The starting design was a nanobody set against the helices of a DUF6074 family protein from an unclassified Mesorhizobium. Every complex described here was a computer model, and every binding outcome was predicted from those models rather than measured.

Target sequence: MCIPLYRQRRIVSVVAEALSSKDGEHANRFLRQTARNLLRQLVASGVAVETAEEEVRMLLYVVLGEMQRNSVGGRK

Starting nanobody, numbered sequentially along the chain: EVQLVESGGGLVQPGRSLTLSCAASGFTVSTYAMGWYRQAPGKQRELVAAINNRVTYYADSVKGRFTISRDNAKNSIYLQMNSLRPEDTALYYCAAQPANGVNLYWGQGTQVTVSS

Target Y61 lay at the centre of the interface, surrounded by binder A33, Y37, A50, Q97 and L104. To one side, CDR2 covered target E54 and M58 and reached Y6 and R7. To the other, CDR3 met target N28, L31, L64 and Q68. This design was the first baseline, and a variant replaced the baseline only by outranking it.

The first step, Y58L, changed a CDR2 tyrosine that only grazed target R7. Predicted affinity was essentially unchanged. The leucine made a backbone hydrogen bond with R7, but polar contacts with target Q68 and E50 disappeared elsewhere, perhaps cancelling any benefit.

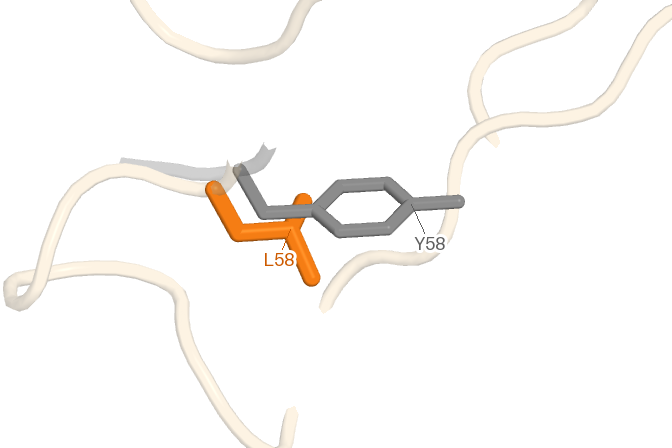
Y58L, with the old side chain gray and the new one orange; target residues, blue in close-ups, are too distant to appear here. Throughout, dashed lines are the polar contacts of just the one model drawn; only those that persist from model to model count as bonds in the text.

M34F/G35V/V55Q altered two CDR1 residues beside target Y61 and a CDR2 valine resting on target E54 and M58. The predicted loss was large, and the complex could not be modelled reliably. G35 had made a backbone hydrogen bond with Y61, so a side chain there may have crowded the ring, although no mutation was tested alone.

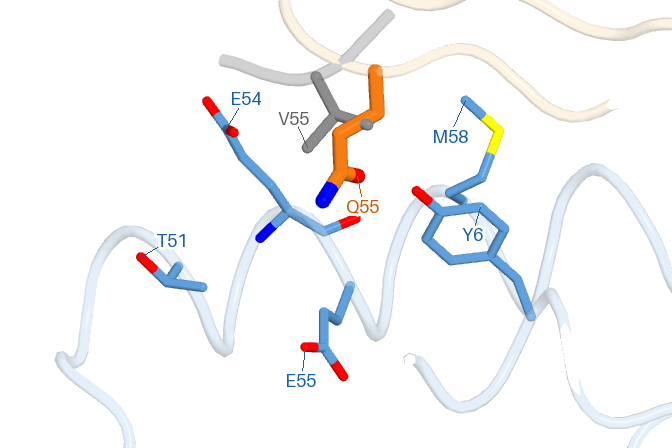
V55Q with target Y6, T51, E54, E55 and M58.

Y57V removed a CDR2 ring that lay against target Y6, R7 and M58. The variant was level with the baseline by the score. Valine still reached Y6 and M58, suggesting that the full ring was dispensable.

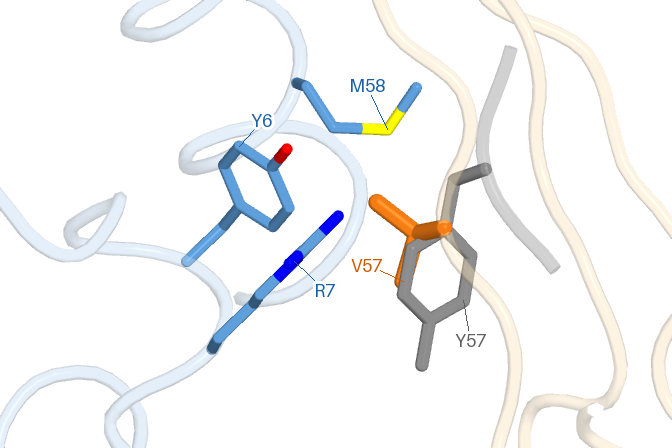
Y57V with target Y6, R7 and M58.

N52T replaced a CDR2 asparagine hydrogen-bonded to both the side chain and backbone of target E54. Predicted affinity held steady. Threonine kept a bond to E54 and touched target R57 and M58, apparently an even exchange between small polar residues.

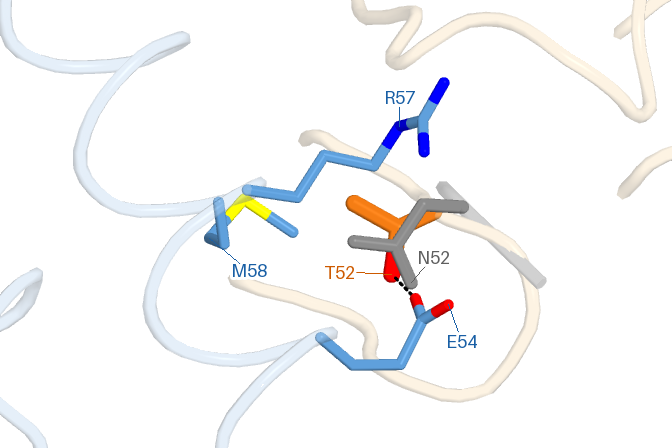
N52T with target E54, R57 and M58.

Y57D put an acid in place of the tyrosine contacting target Y6, R7 and M58. There was no clear predicted gain or loss. Aspartate stayed against Y6 and formed a salt bridge with R7, which may only have repaid the lost packing on M58.

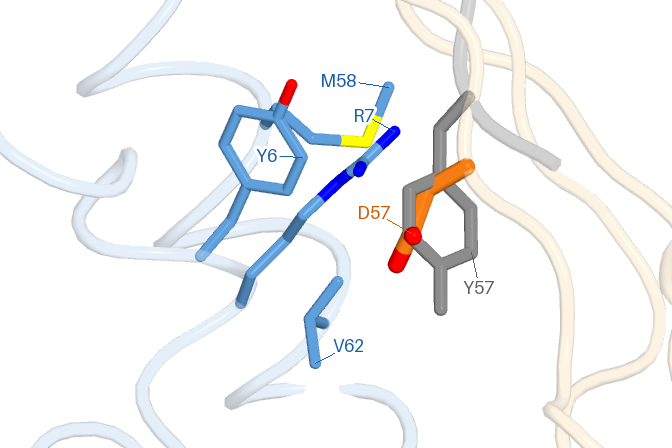
Y57D with target Y6, R7, M58 and V62.

N52Y exchanged the asparagine bonded to target E54 for an aromatic residue. Predicted affinity increased greatly, and this variant became the baseline. The ring lay against target E54 and R57, while binder N53 gained a hydrogen bond and binder R54 a salt bridge, both with E54. Long charged side chains offer nonpolar stems, and the tyrosine probably covered these while settling the neighbouring loop.

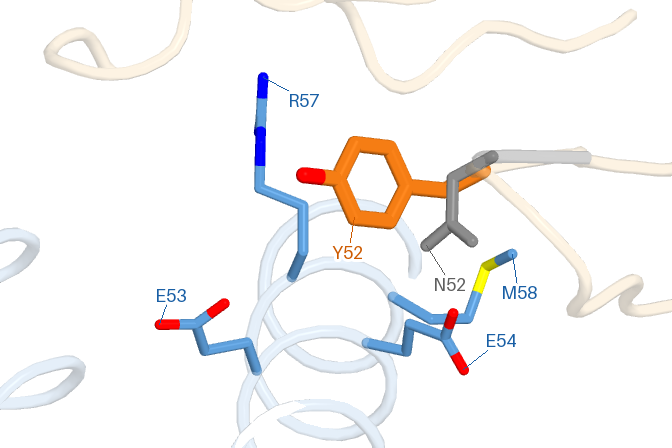
N52Y with target E53, E54, R57 and M58.

V102T introduced a hydroxyl into CDR3, where valine now nestled among target L19, A27, N28, L31 and L64. The result was a poorer predicted binder. Threonine added a hydrogen bond to N28 but lost L64. Since the two side chains are similar in shape, the likely cost was placing a polar group in a mostly hydrophobic pocket.

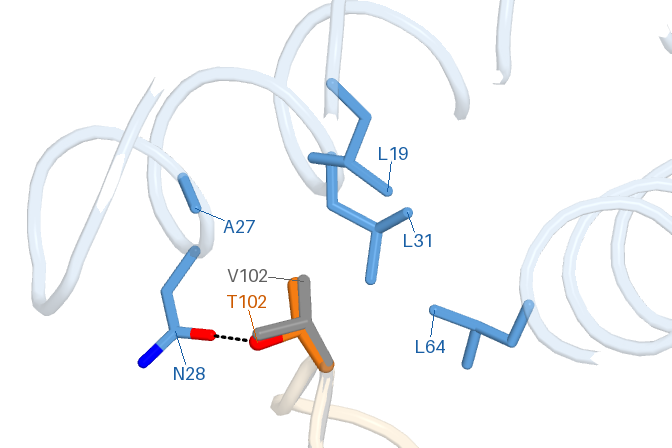
V102T with target L19, A27, N28, L31 and L64.

I51L/Y52H/Y57H changed three CDR2 residues: I51 brushed target M58, Y52 covered target E54 and R57, and Y57 met target M58 and V62. The variant was far inferior by the score and had no dependable placement on the target. Losing Y52 was a plausible cause, given its earlier effect, but the mutations were not separated.

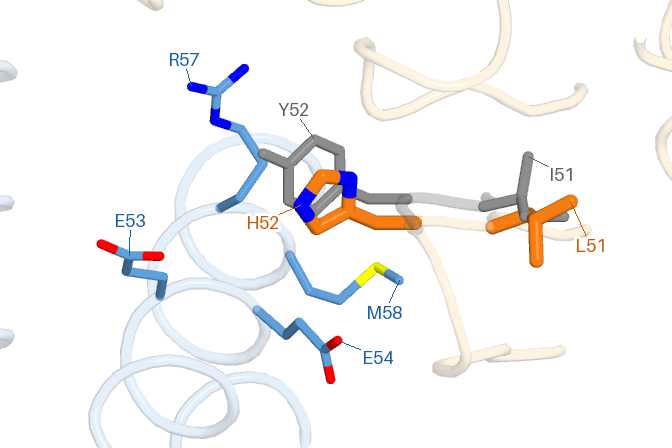
Y52H and I51L with target E53, E54, R57 and M58.

A33I enlarged a CDR1 alanine in contact with target Y61. This nanobody was expected to be a much weaker binder. No trustworthy model of its contacts emerged, but isoleucine may have been too large for a site so near the centre.

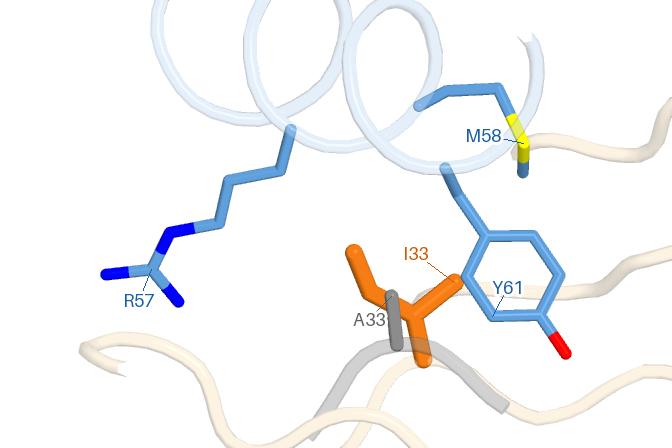
A33I with target R57, M58 and Y61.

Y32W/A96I/Q97L spanned CDR1 and CDR3. Binder Y32 and A96 skimmed target R57 and Y61, respectively, while Q97 lay against target Y61 and L64 and made a backbone hydrogen bond with R57. Predicted affinity decreased sharply. The new leucine touched target R57, L60, Y61 and L64, but the other replacements made little contact, and the salt bridge to target E54 was lost. The combined bulk may have displaced nearby loops.

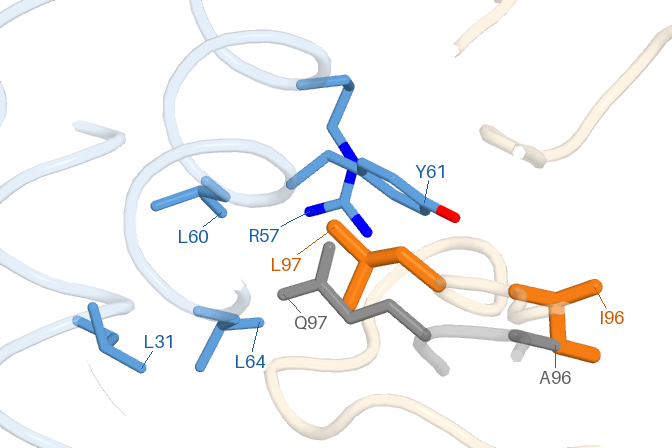
Q97L and A96I with target L31, R57, L60, Y61 and L64.

Y32W was then made alone, at the tyrosine bordering target R57. It gave a predicted loss, though a smaller one than the triple mutation. Tryptophan hardly engaged R57, while binder V102 lost contact with target A27 and L64 and its bond to N28, suggesting a disturbance passed on to CDR3.

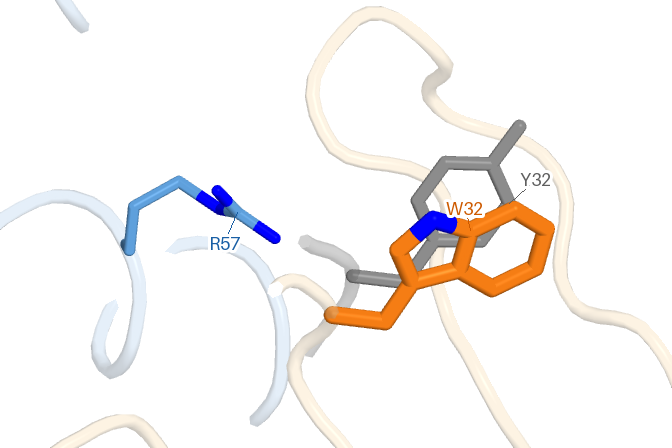
Y32W with target R57.

L104V shortened a CDR3 leucine resting on target Y61 and L64. The variant was a far poorer predicted binder. Valine touched target L64 and Q68 but no longer Y61, so the reach of leucine to that ring probably mattered.

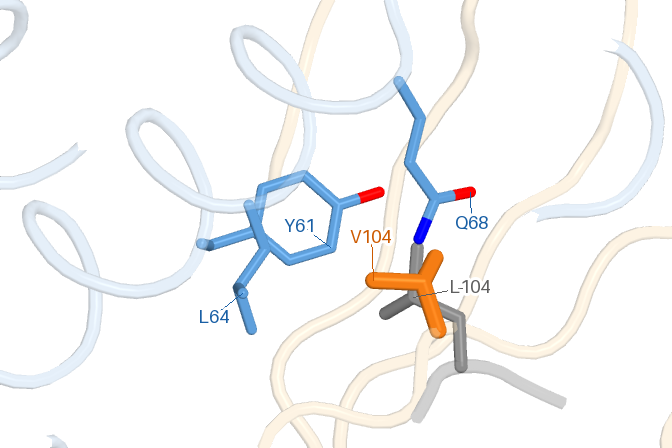
L104V with target Y61, L64 and Q68.

R54K/Y57H/V102L replaced the arginine paired with target E54, the tyrosine on target M58 and V62, and the valine in the pocket by target L19. Predicted affinity decreased. Lysine paired with target E50 instead, histidine met target Y6 and M58, and leucine lost target L19, A27 and L64 while gaining R32. A poorer pocket fit may have contributed, but its share could not be isolated.

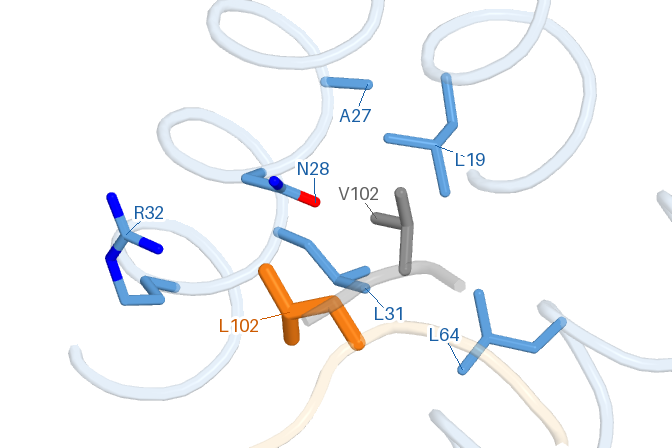
V102L with target L19, A27, N28, L31, R32 and L64.

A33V/Q97N/N100L changed the alanine on target Y61, the glutamine beside target R57, Y61 and L64, and a CDR3 asparagine on target R32. The variant was expected to be a stronger binder and became the baseline. V33 contacted target R57 and M58 as well as Y61, N97 retained Y61, and L100 added target L31. Valine may have filled a space too tight for isoleucine, although the predicted gain could be assigned only to the set.

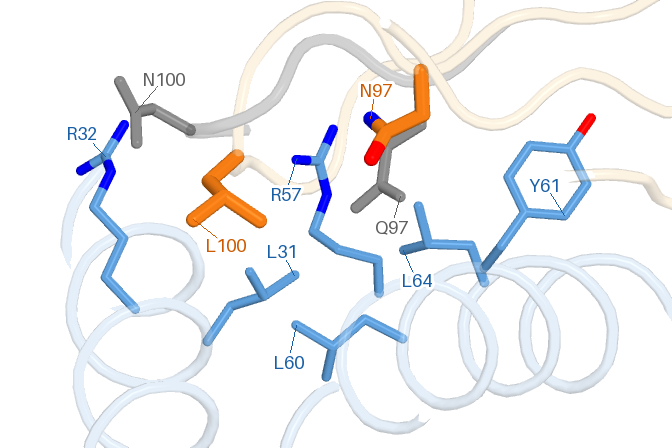
Q97N and N100L with target L31, R32, R57, L60, Y61 and L64.

G101S added a side chain to a CDR3 glycine in marginal contact with target N28, L31 and L64. Predicted affinity increased, and the mutation was carried forward. The contacts of serine were equally marginal and did not explain the result. Elsewhere, binder Y52 and N97 gained hydrogen bonds with target R57, and L100 left target L31. Serine, being less flexible than glycine, may have steadied the loop.

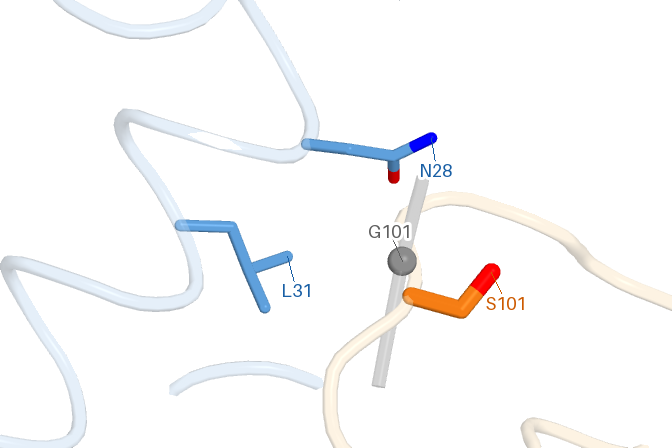
G101S with target N28 and L31.

V102W placed a large aromatic residue where valine sat among target L19, A27, N28, L31 and L64. It was inferior by the score. Tryptophan reached target M67 and R75 but gave up A27 and N28, including the backbone hydrogen bond, presumably because it could not sit as the compact valine had.

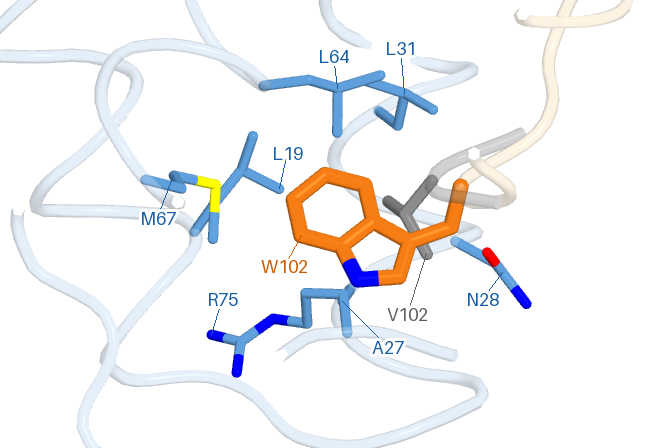
V102W with target L19, A27, N28, L31, L64, M67 and R75.

L100Y replaced the leucine lying against target R32. Predicted affinity stayed about the same, so leucine was retained. Tyrosine met target A35, R57 and L60 instead, while binder N97 lost its bond to R57 and V102 its contact with target L64. These changes seemingly balanced.

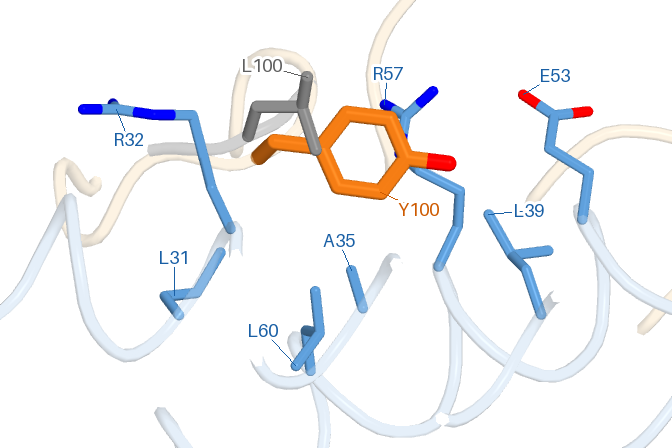
L100Y with target L31, R32, A35, L39, E53, R57 and L60.

L100R substituted a positive charge for the same leucine on target R32. The variant was comparable by the score and was not adopted. Arginine also lay against R32 despite their like charges, perhaps because the charged tips could point into solvent.

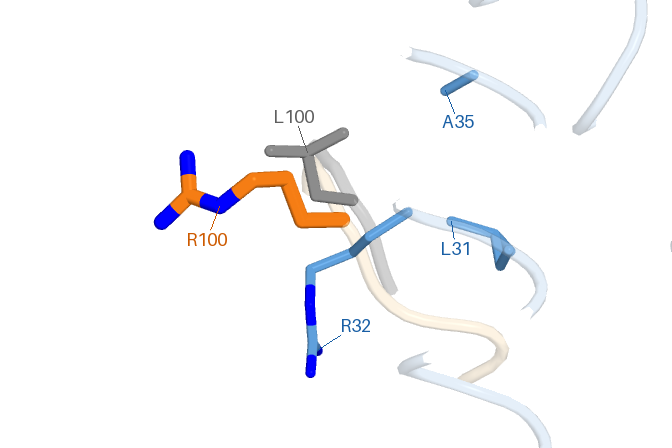
L100R with target L31, R32 and A35.

A50M lengthened a CDR2 alanine tucked against target M58 and Y61. A large predicted loss followed. Methionine added target Y6 and V62, but framework Y37 lost its bond to target G65 and its contact with Q68, and framework L47 left Y61. The longer side chain probably wedged the surfaces apart.

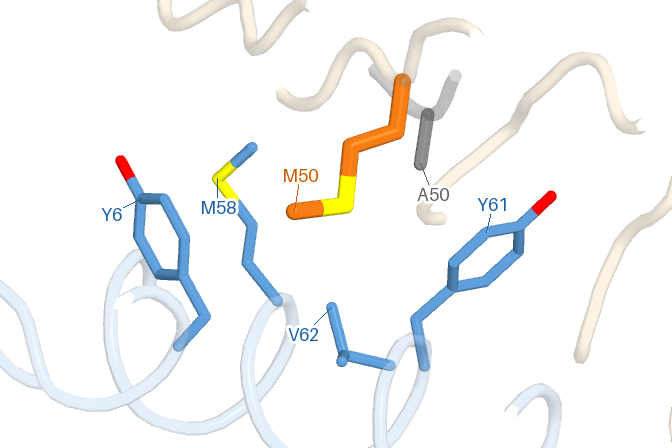
A50M with target Y6, M58, Y61 and V62.

The best design overall carried A33V/N52Y/Q97N/N100L/G101S. It was a far better predicted binder than the start, with a confidently modelled interface.

Final sequence: EVQLVESGGGLVQPGRSLTLSCAASGFTVSTYVMGWYRQAPGKQRELVAAIYNRVTYYADSVKGRFTISRDNAKNSIYLQMNSLRPEDTALYYCAANPALSVNLYWGQGTQVTVSS

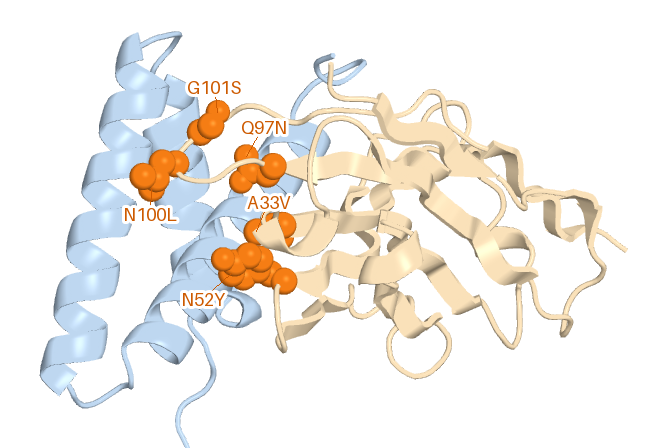
The final complex, with the target pale blue, the binder pale orange and side chains that differ from the start as orange spheres.

Against this target, the predictions favored a close fit around target Y61, supplied by binder V33, G35, Y37, L47, A50, N97 and L104. Positions 33 and 50 suited compact side chains, whereas 104 called for the length of leucine. On the flanks, they favored tyrosine at binder position 52, against target E54 and R57, and a small hydrophobic valine at 102, in the pocket lined by target L19, L31 and L64. Serine was preferred to glycine at binder position 101, while 57 and 100 accepted varied chemistry. The changes to avoid were excess bulk at binder positions 32, 33, 50 and 102, a polar group at 102, and a shorter side chain at 104, even where they brought new contacts.